Student: The binder covers a surface of Mini-ribonuclease 3 from Clostridia made of several helices and neighbouring loops. The target sequence is: MDSFIIKNNKILSKQEVMSLSPLIMAFIGDSVYDLFIRTHIAVKGNRPINKIHKECVQYVKASSQSEILKKLYDIFDEEEKDIIRRGRNVKSATIPKHAGIEEYRLATAFEALLGYLYLLGRYDRLDEILNCALNII

The starting design, an 84-residue minibinder, is: DDEEFAAGMRQLFRYLIQALRALVVDGDEDVAEHIFRRFHRYYMILRQESRDEDHKRRLDDFWDAAEDVFDRRREAVRRAKAAQ

The predicted pose of the binder on its target:
């Protein structure tokens, strides 16, 4: 059972998802990961929202997402690795000057992968990856 | 379309304000950076979708100005912390 995902959503075919920009996949994946992390952190107890938010950011910031992607790389199948490559290869001419270029690209790739799996309705795989991510940070 | 462009610019401005507040008010660089990454992605999506070269130029100009403001403020906050 997908504890935080509404099942009545229209599931996209692989062809439909692959027609989306990796940035749109990352846009979705950002929300998916954020929801998962917020749920994980908020249920620890009633605490000030700013403290909860600050803790959440330690999981969702680019350096953490980059580390997660690198450490989990070998568990991804070839289809998933193809999505990661597409997310890494998004045009980078405007990456913020103070950010590590590779770190930023890997964070985008991680979010693109999560968005891809979510849009396809592969919730069991998504859940597996998200729980592995918690064990790394 | 000009109204869609204006709506996109308003959303970019909202992200920028949120990022600057996190940096200035809360003093939390990690939160500010996370919000600024969302700002940057939204800008890239809008630029990718734009068919109007003038809109692309205005987006790029806004991005350049926003990055400059954010970086100057980030450096100011870091300098204040280093002086402690």
């Amino acid at each position: 059972m997908d504890s935080f995902i509404i099942k009545n959503n229209k599931i996209l075919s692989k062809q439909e998802v692959m027609s989306l920009s990796p940035l749109i996949m990352a846009f979705i994946g950002d929300s998916v990961y954020d929801l998962f992390i917020r749920t994980h952190i908020a249920v620890k107890g009633n605490r000030p929202i700013n403290k909860i938010h600050k803790e959440c950011v330690q999981y969702v910031k680019a350096s953490s997402q980059s580390e997660i992607l690198k450490k989990l790389y070998d568990i991804f199948d070839e289809e998933e690795k193809d999505i990661i490559r597409r997310g890494r290869n998004v045009k980078s001419a405007t990456i913020p000057k103070h950010a590590g270029i590779e770190e930023y690209r890997l964070a985008t790739a991680f979010e693109a992968l999560l968005g891809y799996l979510y849009l396809l309705g592969r919730y069991d795989r998504l859940d597996e990856i998200l729980n592995c991510a918690l064990n790394i940070i | 379309d000009d109204e869609e462009f204006a709506a996109g610019m308003r959303q970019l401005f909202r992200y920028l304000i949120q990022a600057l507040r996190a940096l200035v008010v809360d003093g939390d660089e990690d939160v500010a950076e996370h919000i600024f990454r969302r700002f940057h992605r939204y800008y890239m999506i809008l630029r990718q979708e734009s068919r109007d070269e003038d809109h692309k130029r205005r987006l790029d100009d806004f991005w350049d100005a926003a990055e400059d403001v954010f970086d100057r403020r980030r450096e100011a906050v870091r300098r204040a912390k280093a002086a402690q």

How do they meet?

Tutor: The binder's second helix runs across the target's basic K54 and K61, acidic D30, D34 and E111, and hydrophobic L23, I24 and F27. Its second and third helices both reach the target loop from T94 to H98. All structures and binding effects here are computed predictions, not measurements. Each mutant is built on, and compared with, the best design so far, the incumbent.

Student: Binder D28, in a loop, forms a salt bridge with target K54. Tighter or looser binding after D28R?

Tutor: Much looser, by prediction. Arginine still touches K54, but the salt bridge is gone. Replacing an attractive pair with like charges probably explains the loss.

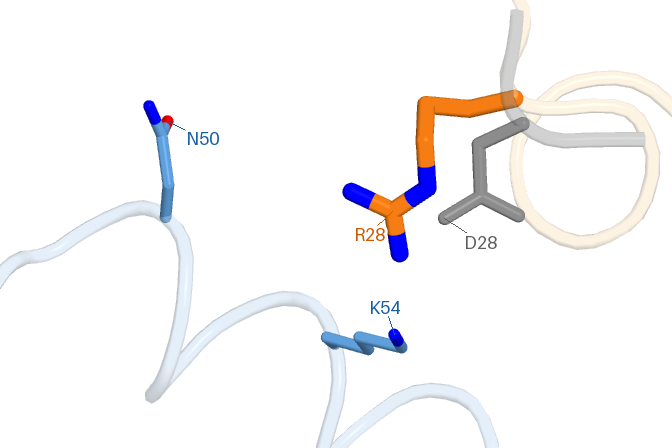
D28R is shown near target N50 and K54, with the old side chain gray, the new one orange and target residues blue. These views use one predicted model apiece and draw its polar contacts as dashes; the discussion ignores those that don't recur across predictions.

Student: Binder R38, on the second helix, forms salt bridges with target D30 and D34. Is R38H positive, negative or null for affinity?

Tutor: Strongly negative, the predictions say. Histidine hydrogen bonds to target D30 but keeps neither salt bridge. Shorter and mostly neutral, it seems a poor match for this acidic pair.

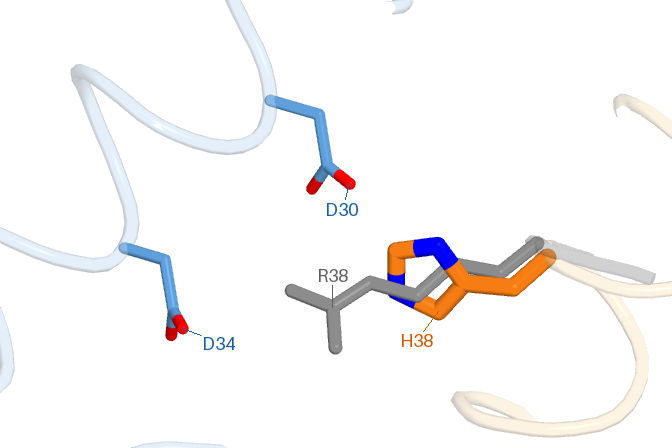
R38H is shown with target D30 and D34.

Student: Binder I45 rests against target L23 and I24. What should I45M do to complex formation?

Tutor: Complex formation is predicted to be disfavoured. Methionine keeps L23 but trades I24 for target F27, while binder H40 loses its hydrogen bonds to target T94. Branched isoleucine may seat the helix better on this hydrophobic patch.

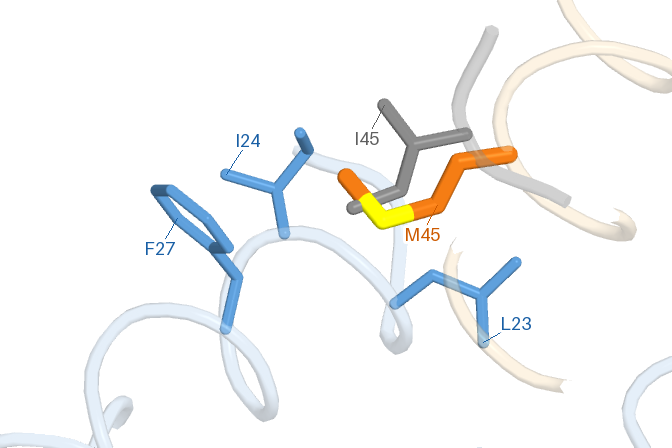
I45M is shown with target L23, I24 and F27.

Student: Binder D28 pairs with target K54. Binder R37 forms a salt bridge with target E111, hydrogen bonds to Q65 and the V60 backbone, and touches A62 and Y104. Is binding preserved with D28T and R37V together?

Tutor: No, predicted binding is greatly reduced. Threonine touches K54 without a charge pair, and valine retains only Y104. Losing the arginine's polar network is plausibly costly, but the swaps cannot be judged separately.

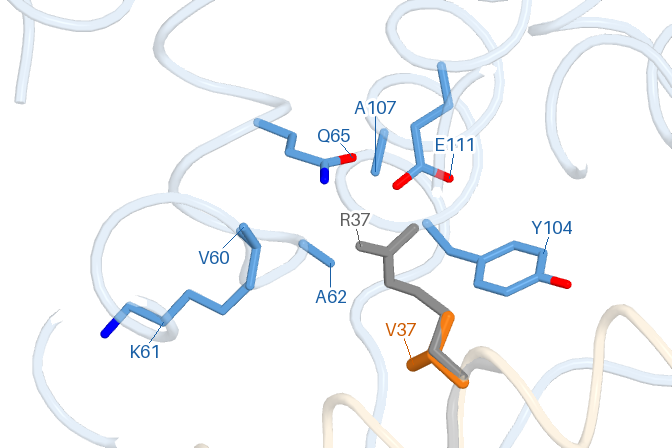
R37V is shown with target V60, K61, A62, Q65, Y104, A107 and E111.

Student: Binder R41 lies against target A26 and F27 and pairs with target D30 and E111, while binder Q48 hydrogen bonds to target S21. Would R41M with Q48M compromise the binder's hold?

Tutor: Yes, the modelled hold weakens. M41 keeps A26 and F27 but has no salt bridges, and M48 touches target S21 and I24 without a hydrogen bond. Nonpolar contact apparently fails to replace the polar bonds, though either swap could be responsible.

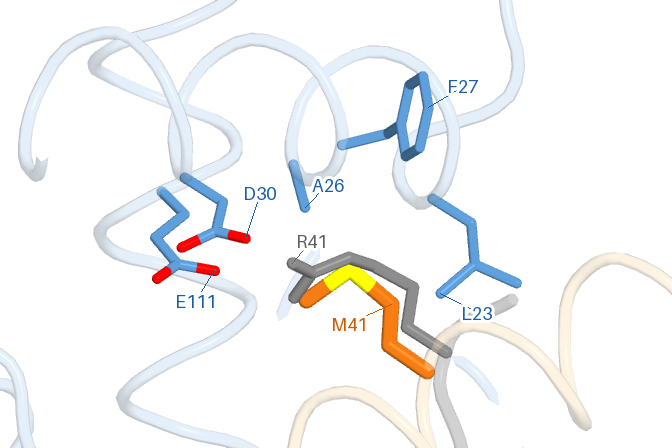
R41M is shown with target L23, A26, F27, D30 and E111.

Student: Binder V31 touches target H53 and V57, and binder M44 touches target L23. Tighter or looser after V31D with M44L?

Tutor: Tighter, by prediction, and this mutant becomes the incumbent. D31 keeps both neighbours and adds a hydrogen bond to H53, while L44 touches target S92 as well as L23. The new bond, leucine's fit, or both may account for the gain.

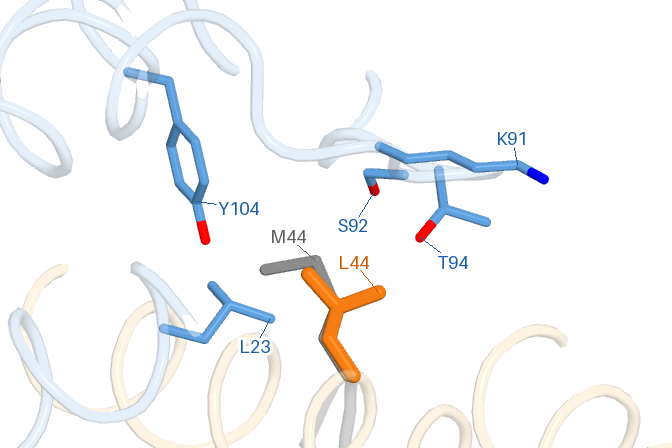
M44L is shown with target L23, K91, S92, T94 and Y104.

Student: Binder L44 now sits against target L23 and S92, and binder I45 against target L23 and I24. How would you rate L44Y with I45L for affinity?

Tutor: Negative, in the predictions. Tyrosine keeps L23, reaches target V90 and hydrogen bonds to the K91 backbone, and L45 keeps isoleucine's partners. However, binder F36 and F70 lose target H98, and binder Q48 loses its bond to target S21. The new shapes may shift the binder at the expense of other contacts.

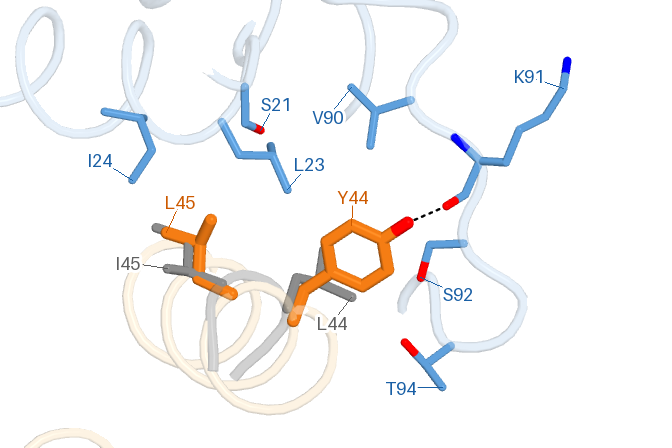
L44Y and I45L are shown with target S21, L23, I24, V90, K91, S92 and T94.

Student: Binder D30 hydrogen bonds to target Q58 and pairs with K61, and binder R37 ties together target V60, Q65 and E111. Can you predict complex formation for D30G with R37L?

Tutor: It is predicted to be strongly disfavoured. Glycine only grazes target V57 and K61, and leucine touches just target Y104. Neither can supply the lost charge pairs, which is the likely cause, though their shares are unknown.

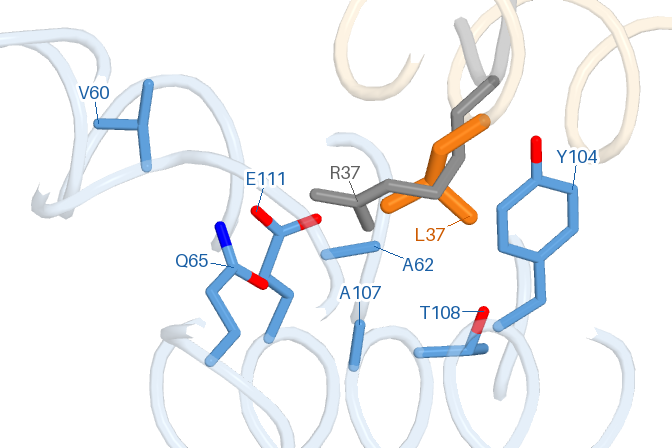
R37L is shown with target V60, A62, Q65, Y104, A107, T108 and E111.

Student: Binder Q48 hydrogen bonds to target S21. Is binding preserved in the Q48E mutant?

Tutor: Yes, predicted binding is essentially preserved, and the incumbent stays. Glutamate also bonds to S21, presumably because a serine hydroxyl can partner either an amide or a carboxylate.

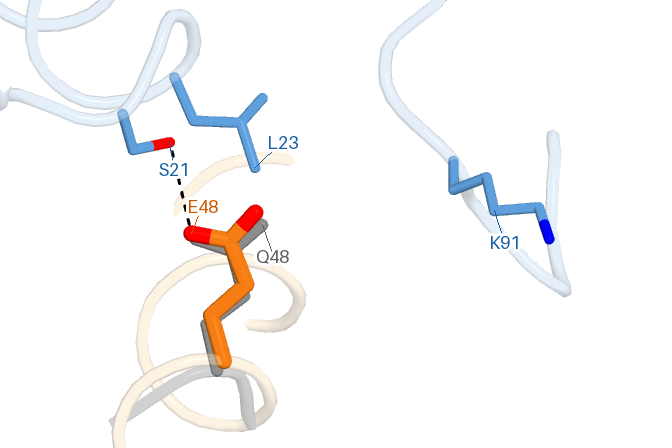
Q48E is shown with target S21, L23 and K91.

Student: Binder R38 still pairs with target D30 and D34. Would R38Y compromise the hold?

Tutor: Yes, it is expected to do so severely. Tyrosine touches and hydrogen bonds to target D30, but both salt bridges vanish. Together with the histidine result, this suggests that the site needs positive charge and a hydrogen bond is not enough.

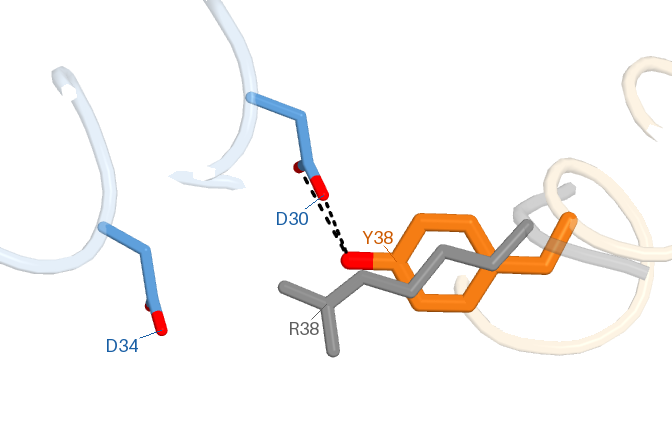
R38Y is shown with target D30 and D34.

Student: Binder D30 engages target Q58 and K61, and binder H34 leans on target V60. Tighter or looser after D30V with H34W?

Tutor: Looser, as modelled. Valine touches target V57 and K61 without the hydrogen bond or salt bridge. Tryptophan keeps V60 and adds target D34, while binder L44 loses target L23. The missing charge or the added bulk could be to blame.

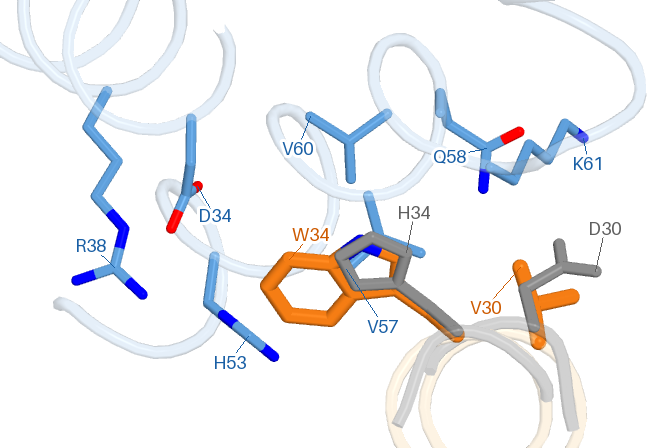
H34W and D30V are shown with target D34, R38, H53, V57, Q58, V60 and K61.

Student: Binder H40 hydrogen bonds to target T94 and Y104 and nestles against P96 and Y104. Is H40Y positive, negative or null for affinity?

Tutor: Null is the prediction, so H40 stays. Tyrosine gives up those hydrogen bonds and lies against target I101 and Y104, while binder E33 and F36 also gain contact with Y104. These gains may offset the losses.

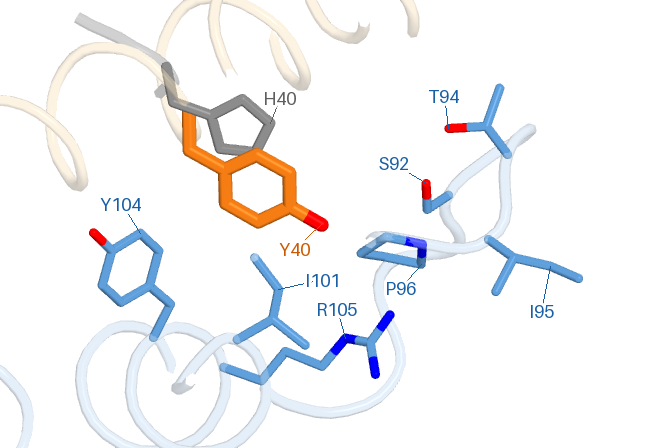
H40Y is shown with target S92, T94, I95, P96, I101, Y104 and R105.

Student: With binder H40 still among target T94, P96 and Y104, what should H40K do to complex formation?

Tutor: It is predicted to be strongly disfavoured. Lysine touches only Y104, and binder F36, W63 and E67 lose contacts along the target loop. Since tyrosine also drops the hydrogen bonds yet is tolerated, a flat ring may be what matters here.

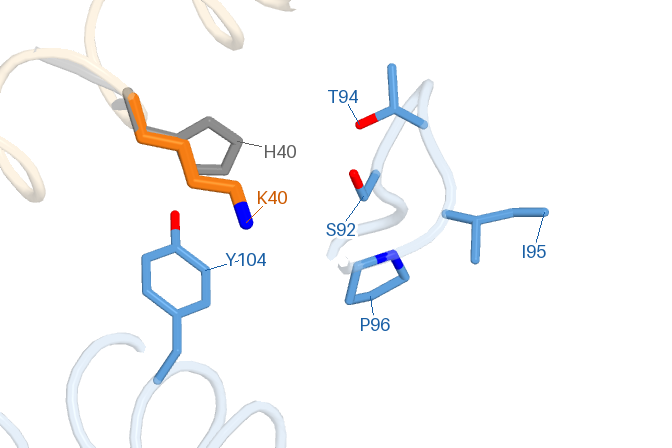
H40K is shown with target S92, T94, I95, P96 and Y104.

Student: Binder F36 touches target H98, and binder Y43 just brushes target T94. Is binding preserved with F36N and Y43Q?

Tutor: Yes, it is essentially unchanged in the predictions, and neither swap is kept. N36 has no lasting target contact, while Q43 hydrogen bonds to T94. The effects may cancel, or both may be small.

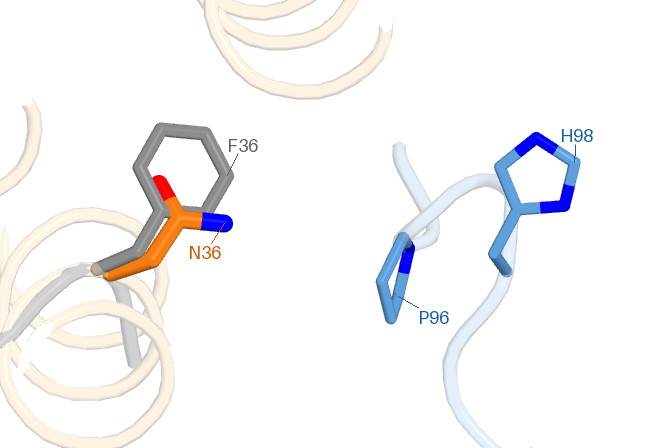
F36N is shown with target P96 and H98.

Student: Binder E67, on the third helix, touches target K97 and hydrogen bonds to its backbone. Would E67D compromise the hold?

Tutor: Unlikely; the hold is predicted to tighten, making this the incumbent. Aspartate keeps those contacts and adds target P96. Binder D68 gains a salt bridge with K97, and binder D71 touches K97 but loses its bond to target H98. The shorter side chain may let the loop settle closer.

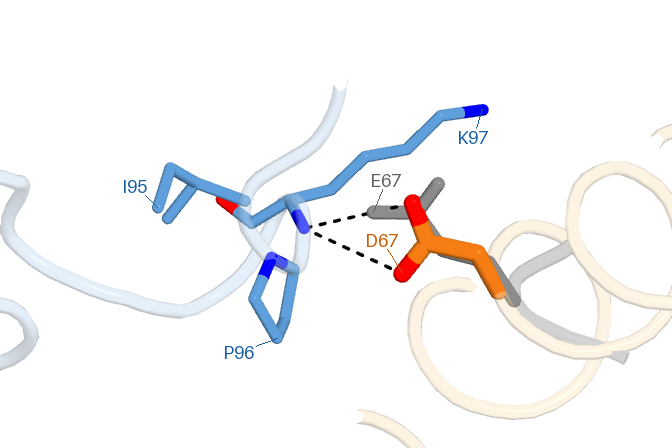
E67D is shown with target I95, P96 and K97.

Student: Binder S50 sits in a loop without any persistent target contact. Tighter or looser after S50T?

Tutor: Neither, really, by prediction, so serine stays. Threonine also makes no lasting contact, which probably leaves its extra methyl group with nothing to contribute.

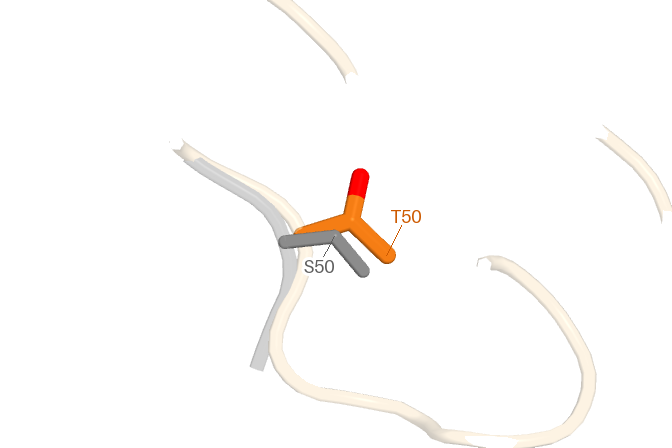
S50T is shown with no target residue close enough to draw.

Student: Binder W63, on the third helix, covers target T94 and P96. How would you rate W63Y for affinity?

Tutor: Null is expected, and the incumbent stays. Tyrosine keeps T94 but loses P96, and binder H40 loses a hydrogen bond to T94. A smaller aromatic side chain appears sufficient, though the contacts don't explain why these losses cost so little.

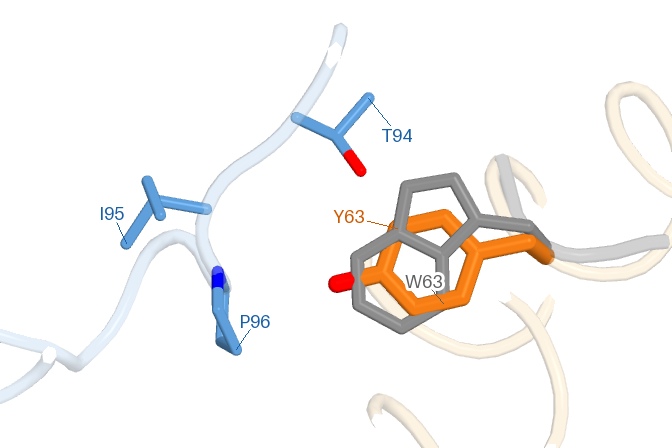
W63Y is shown with target T94, I95 and P96.

Student: Binder Q48 still hydrogen bonds to target S21. What should Q48E do to complex formation now that the binder carries D67?

Tutor: It is predicted to leave it unaffected, and is not kept. Glutamate retains the S21 bond, and binder W63 gains one to target T94. Again, the added charge seems to matter little.

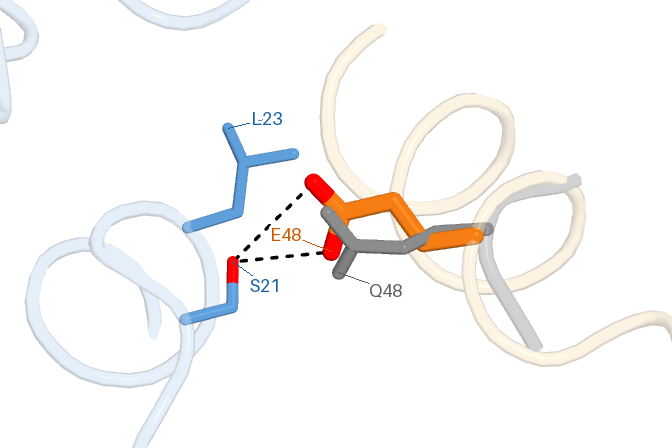
Q48E is shown with target S21 and L23.

Student: Which design comes out best overall?

Tutor: The one carrying V31D, M44L and E67D, predicted to bind far better than the start, with a confidently modelled interface. Its sequence is: DDEEFAAGMRQLFRYLIQALRALVVDGDEDDAEHIFRRFHRYYLILRQESRDEDHKRRLDDFWDAADDVFDRRREAVRRAKAAQ

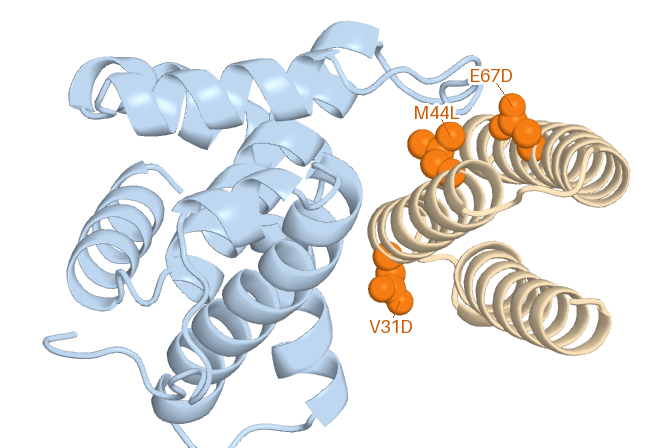
The whole final complex is shown with the target pale blue, the binder pale orange and the side chains changed by V31D, M44L and E67D as orange spheres.

Student: So what does this target want from a binder?

Tutor: The predictions favour arginines at binder positions 37, 38 and 41, facing target D30, D34 and E111. The evidence is cleanest for R38, since the others change only in paired swaps. They also favour aspartates at binder 28 and 30, near target K54 and K61, although D28 is not among the final contacts and position 30 never changes alone.

Elsewhere on the binder, they favour a ring at 40, isoleucine at 45 against the hydrophobic patch, D31 and L44 as a pair, and a short acid at 67 beside target P96 and K97. Binder positions 48, 50 and 63 tolerate conservative swaps, and 36 and 43 tolerate turning polar together. Avoid arginine at 28, lysine at 40, methionine at 45, and trading the central salt bridges for neutral contacts.